# Swaps in a minibinder against an HPr family phosphocarrier protein

The target was a bacterial HPr family phosphocarrier protein.

Target sequence: MREITYVLKAPMGLHGRPAGLLAGAAGKYKCAIEVGSPAKMVNAKRVIGVMALTLKQGNEVTMTFDGDDEEAAAAFFADFLEKNV

Starting binder: SYIVRLEKVEKRKVKFKGKEEDGTLQHFVFEVKSEDDADEIVQKLLGSPFIDSDDLKVKLTKKNGKYHLKVIPIGKITLNELKSINPDIEIIQ

Structure prediction before any mutation:
Amino acid sequence: MREITYVLKAPMGLHGRPAGLLAGAAGKYKCAIEVGSPAKMVNAKRVIGVMALTLKQGNEVTMTFDGDDEEAAAAFFADFLEKNV
Amino acid sequence: SYIVRLEKVEKRKVKFKGKEEDGTLQHFVFEVKSEDDADEIVQKLLGSPFIDSDDLKVKLTKKNGKYHLKVIPIGKITLNELKSINPDIEIIQ
């Protein structure tokens, strides 16, 4: 299992188009991917669940990756978060 | 097929493309058979040029074995534009 954390910089946080892009990209990986905060983690492949997190600018987001392609997924999403949120 | 209903129309100030404007918020409710169908609808809406994706509000509920997806787009989207996103949408009033 791999884990990354990131502090959201985007003014709208993890909502709308970034949430859709995150869920879409997560769906391309075989590993189990979760996103959220330690109190509430959701399946990153389910766009409605990701949007429901309502994570805002300044909040810390955690992503976990558990499966065969977890290393590739973790590397991709570390870059994704930095560039999109 | 997805059944969509316009449940409510709400008038309020909204931020659209960086400007504060008077807006009309349409509350659409989709009846769907699965969470996968609901996700598909939301992904298509988020990719649509007719919707400002930063101001799309969604809620999924399950009652009596049926899923209801509420969608509140910021901006003006018509029922014809909804059908263009997915031609299998059946619109009821």

All structures and effects described here were computed, and none was measured experimentally.

## Round 1: Q43L and L69K

Binder Gln43, in helix 1, lay against target Gly20 and Val47 and hydrogen-bonded to the glycine's backbone. Binder Leu69, in strand 4, grazed target Ile48. Together the swaps were predicted to impair binding severely. No reliable pose emerged. Leucine cannot make glutamine's side-chain hydrogen bond, and lysine may have suited its nonpolar surroundings poorly.

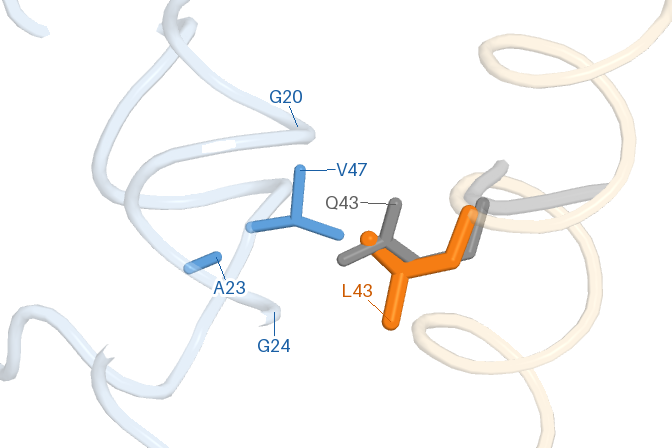
Q43L beside target Gly20, Ala23, Gly24 and Val47, with the old side chain gray, the new one orange and target residues blue. These views use one predicted model apiece and draw its polar contacts as dashes; the text follows the consensus of the predictions, so the two can differ.

## Round 2: S48K

Ser48, in a binder loop, just reached target Arg17. Predicted binding was essentially unchanged, so the starting design remained the current lead. Binder Lys48 made a backbone hydrogen bond with that arginine and binder Asp54 gained a salt bridge to it, but binder Ser53 lost its hydrogen bond, perhaps cancelling the gains.

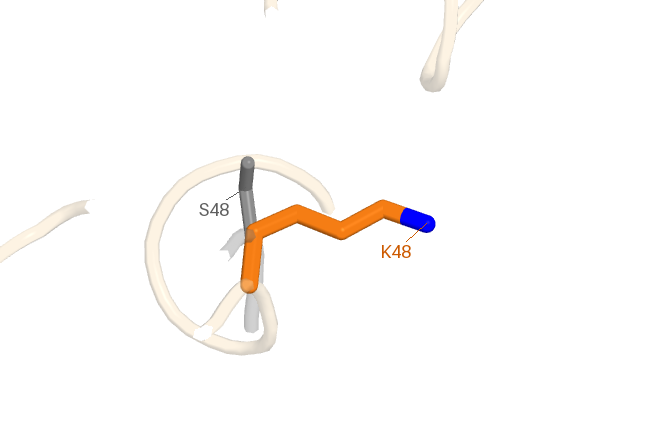
Close-up of S48K.

## Round 3: D55L, L60V and L69Y

In the binder's strands, Asp55 brushed target Met12, while Leu60 rested on target Ile48 and Leu69 skimmed it. The combination was predicted to diminish binding greatly. Binder Tyr69 and Asp39 gained contacts with target Ile48, but binder Leu55 and Val60 held no steady contact. Lost packing or crowding by tyrosine could have been responsible.

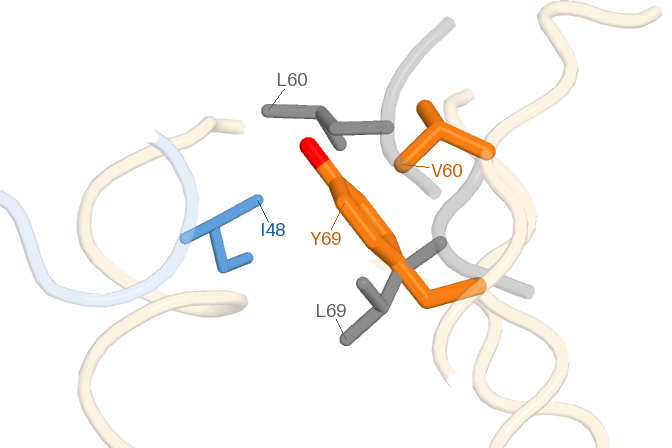
L69Y and L60V near target Ile48.

## Round 4: I41V and G47F

In binder helix 1, Ile41 had no lasting target contact, and Gly47 scarcely met target Arg17. The pair was predicted to improve binding and became the current lead. Binder Phe47 spread over target Arg17, Gly20 and Leu21, while binder Val41 stayed off the interface. The ring plausibly helped by covering the helix surface left open by glycine, although neither swap was tested alone.

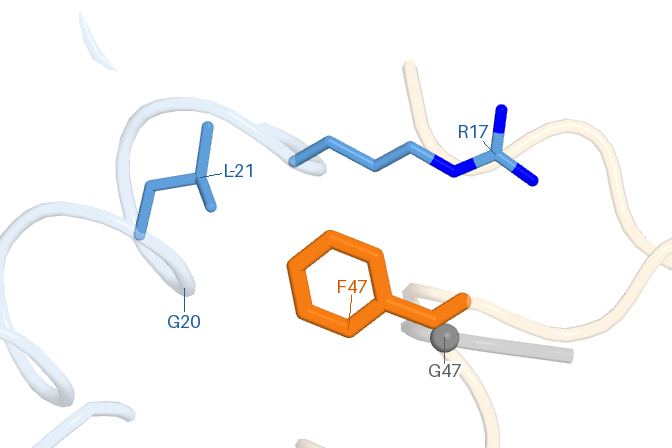
G47F with target Arg17, Gly20 and Leu21.

## Round 5: F47V

This swap replaced the binder ring lying across target Arg17, Gly20 and Leu21. It was predicted to impair binding, and phenylalanine stayed. Valine made a backbone hydrogen bond with the arginine but was probably too short to cover the patch.

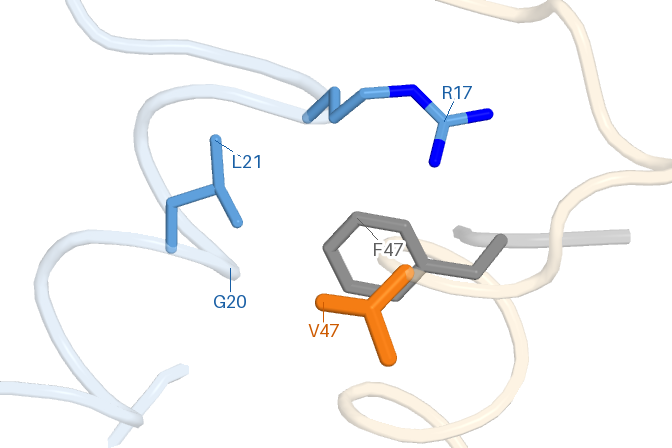
F47V with target Arg17, Gly20 and Leu21.

## Round 6: D22P, S34D and E90K

Binder Asp22, in strand 2, and loop residues Ser34 and Glu90 had no steady target contacts. The swaps were predicted to boost binding, and all were carried forward. The new residues also stayed off the target, so direct contacts did not explain the gain. Elsewhere, binder Asp55 acquired a hydrogen bond to the backbone of target Gly16, and binder Leu60 left target Ile48.

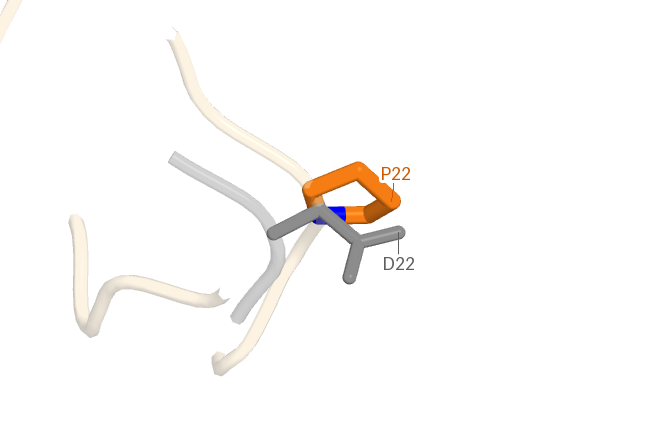
Close-up of D22P.

## Round 7: A38L

Ala38, in binder helix 1, lightly touched target Ile48. Leucine here was predicted to diminish binding sharply. It packed against the isoleucine, but binder Ser53 lost its backbone bond with target Arg17, and binder Asp55 lost contacts with target Met12 and His15. The added bulk may have shifted the whole binder.

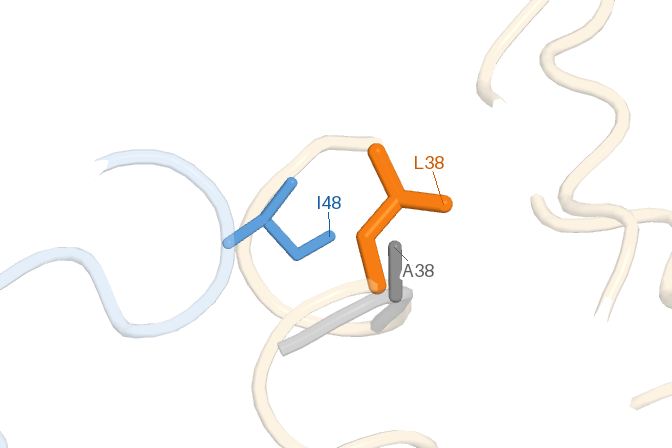
A38L next to target Ile48.

## Round 8: A38V, L46K and F47H

Along binder helix 1, Ala38 grazed target Ile48, Leu46 covered target Gly16 and shared a backbone hydrogen bond with target Arg17, and Phe47 spanned target Arg17, Gly20 and Leu21. These swaps were predicted to impair binding heavily. Without a trustworthy pose the cause was unclear, though two nonpolar packing residues had become polar.

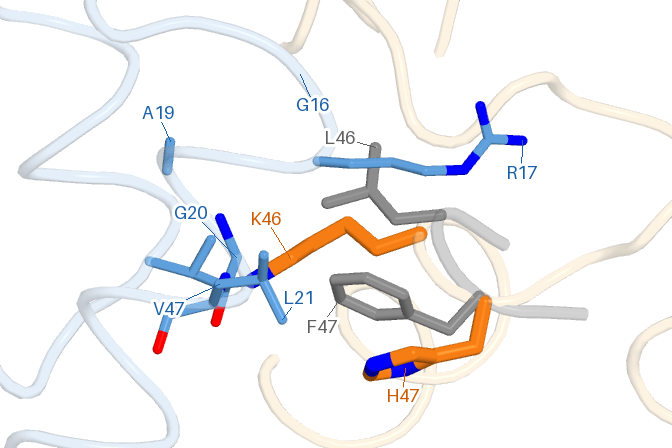
L46K and F47H laid onto the earlier design's pose, near target Gly16, Arg17, Gly20 and Leu21.

## Round 9: I51D

Binder loop residue Ile51 made glancing contact with target Arg17. The swap was predicted to diminish binding. Despite its complementary charge, aspartate found no steady partner. The backbone bond with the arginine passed from binder Ser53 to Asp54, and binder Asp55 lost contacts with target Met12 and His15, suggesting an unfavorable loop rearrangement.

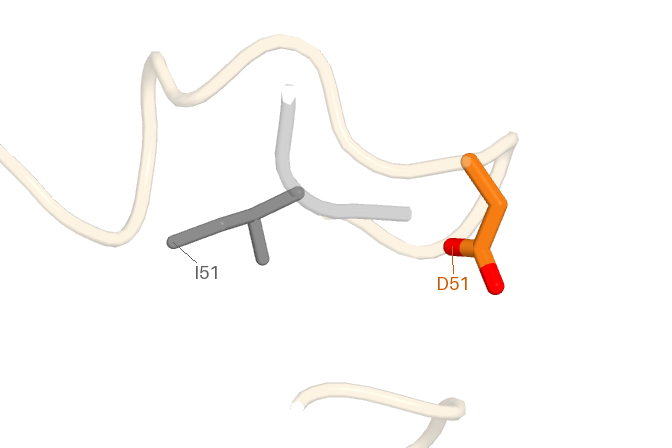
I51D, with the old binder laid onto the new pose.

## Round 10: S53V

Ser53, in the same binder loop, made a backbone hydrogen bond with target Arg17. Valine was predicted to improve binding, and this variant became the current lead. The same bond persisted, so contacts offered no explanation. The branched side chain may have steadied the loop.

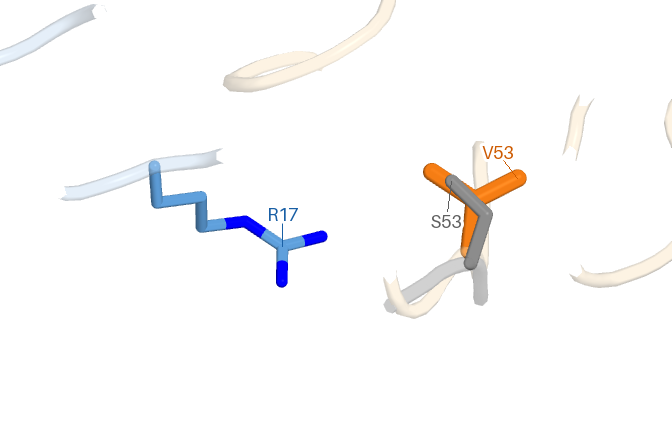
S53V beside target Arg17.

## Round 11: L46E

Binder Leu46 now rested on target Gly16 and Arg17, with a backbone hydrogen bond to the latter. Glutamate was predicted to impair binding severely. It kept only the glycine contact, and binder Gln43 and Asp55 each lost an interaction. Partly burying a carboxylate was probably costly, even beside an arginine.

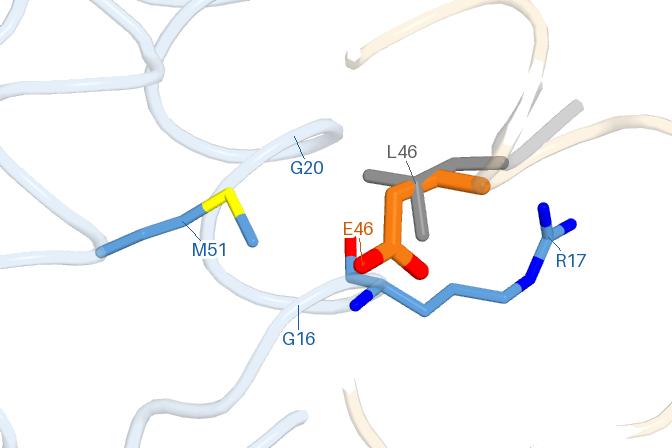
L46E among target Gly16, Arg17, Gly20 and Met51.

## Round 12: D36E, V42A and D54N

In binder helix 1, Asp36 formed a salt bridge with target Arg46, and Val42 sat against target Val47 and Ile48. Binder Asp54, in strand 3, brushed target Met12. The set was predicted to diminish binding. Binder Asn54 engaged target Arg17, but the salt bridge disappeared and alanine hardly reached its hydrophobic partners, losses that likely outweighed the gain.

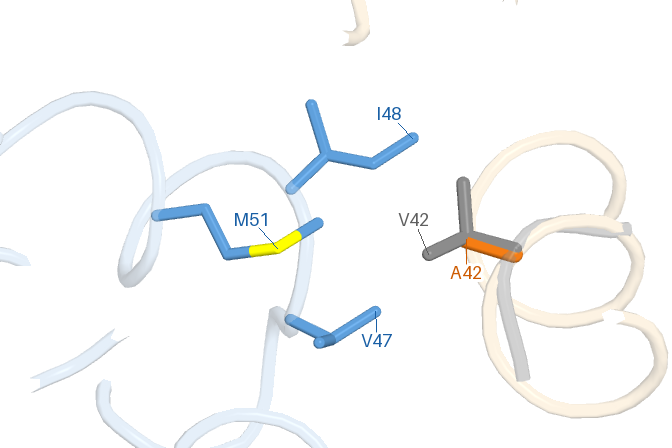
V42A facing target Val47, Ile48 and Met51.

## Round 13: D36W, F47Y and D55H

Binder Asp36 paired with target Arg46, and binder Phe47 covered target Arg17, Gly20 and Leu21. Binder Asp55 touched target Met12 and hydrogen-bonded to target His15 and the Gly16 backbone. The swaps were predicted to impair binding greatly. Tryptophan met target Arg46 without a salt bridge, tyrosine missed target Gly20, and histidine only grazed target Met12. Losing both carboxylates was a plausible cause.

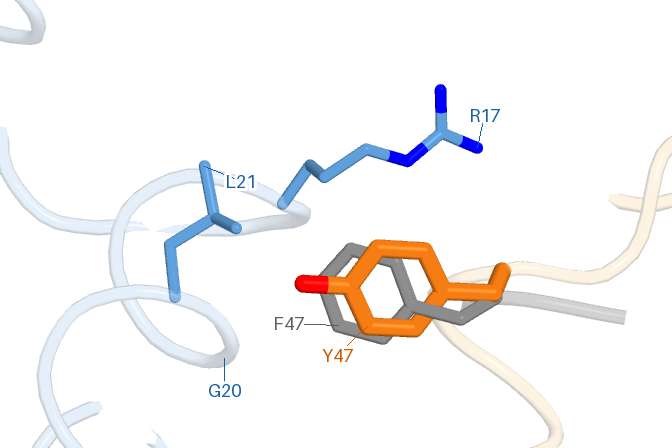
F47Y with target Arg17, Gly20 and Leu21.

## Round 14: D39E and D55Y

Asp39, in binder helix 1, formed a salt bridge with target Arg46, lay against target Val47 and bonded to the backbone of target Ile48. Binder Asp55 held the target's Met12, His15 and Gly16. The pair was predicted to diminish binding steeply. Glutamate bonded to the backbones of target Val47 and Ile48 but lacked the salt bridge, while tyrosine kept packing without hydrogen bonds. Both sites may need aspartate's short reach and charge.

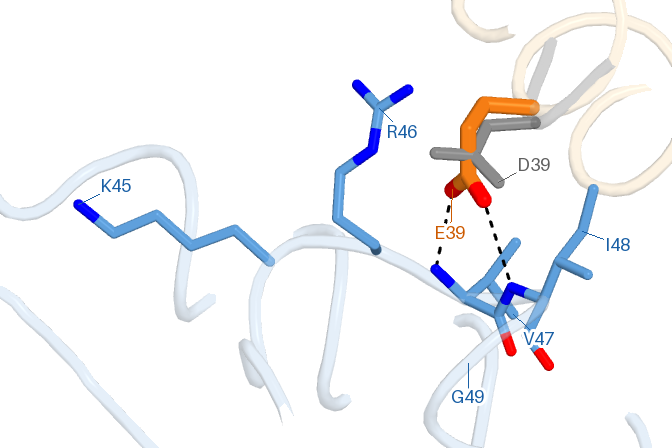
D39E near target Arg46, Val47 and Ile48.

## Round 15: V53Y and L69Y

Binder Val53 shared a backbone hydrogen bond with target Arg17, and binder Leu69 skimmed target Ile48. The tyrosines were predicted to impair binding badly. Each packed against its respective partner, but the backbone bond vanished and binder Leu46 and Phe47 no longer packed against the arginine. The new rings may have displaced more useful contacts.

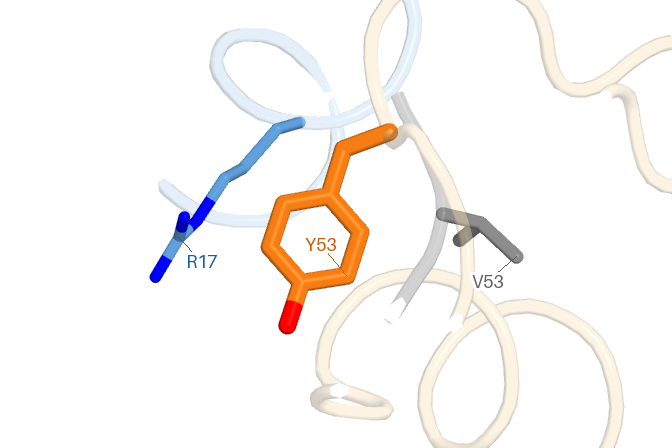
V53Y beside target Arg17, with the old binder laid onto the new pose.

## Round 16: A38F

Binder Ala38 still made only marginal contact with target Ile48. Phenylalanine was predicted to diminish binding drastically. The ring reached the isoleucine, while binder Asp55 slipped off target Met12. As with leucine, the position seemed to lack room.

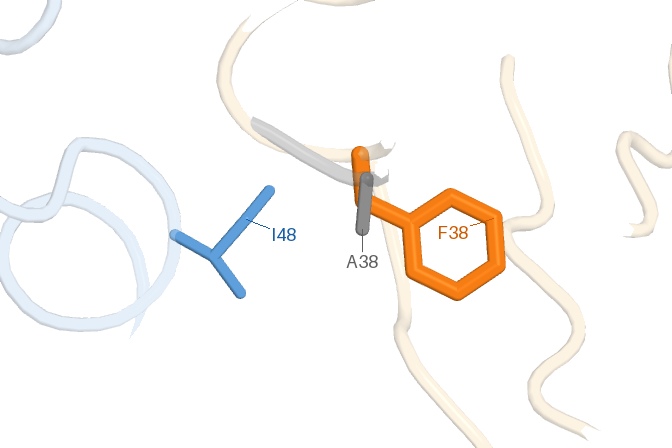
A38F next to target Ile48.

## The final design and what the target wants

The best design came from round 10 and carried D22P, S34D, I41V, G47F, S53V and E90K. Together these were predicted to improve binding greatly over the start, with a confidently modelled interface.

Final binder: SYIVRLEKVEKRKVKFKGKEEPGTLQHFVFEVKDEDDADEVVQKLLFSPFIDVDDLKVKLTKKNGKYHLKVIPIGKITLNELKSINPDIKIIQ

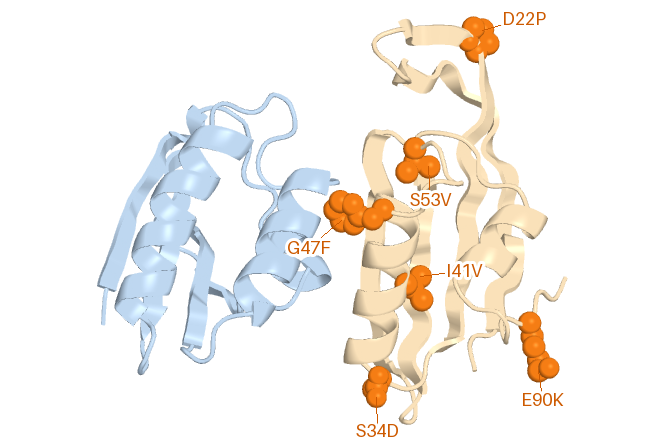
The final complex, with the target pale blue, the binder pale orange and side chains that differ from the start as orange spheres.

The predictions favored a binder whose first helix carried most of the interface. Its Asp36 and Asp39 supplied short acidic partners for target Arg46, and its Gln43 offered an amide to the backbone of target Gly20. Nonpolar binder residues did the covering: Leu46 on target Gly16 and Arg17, aromatic Phe47 on target Arg17, Gly20 and Leu21, and Val42 on target Val47 and Ile48. Beyond the helix, binder Val58 added packing on target Ile48, binder Val53 kept a backbone bond with target Arg17, and binder Asp55 hydrogen-bonded to target His15 and Gly16.

The predictions disfavored bulk at binder position 38, negative charge at 46 or 51, and shrinking 47 to valine. Replacing the interface aspartates or Gln43, or introducing tyrosine at 53 or 69, also fared poorly, though only combinations were tested. Extra packing on target Ile48 repeatedly failed to pay when contacts elsewhere were lost.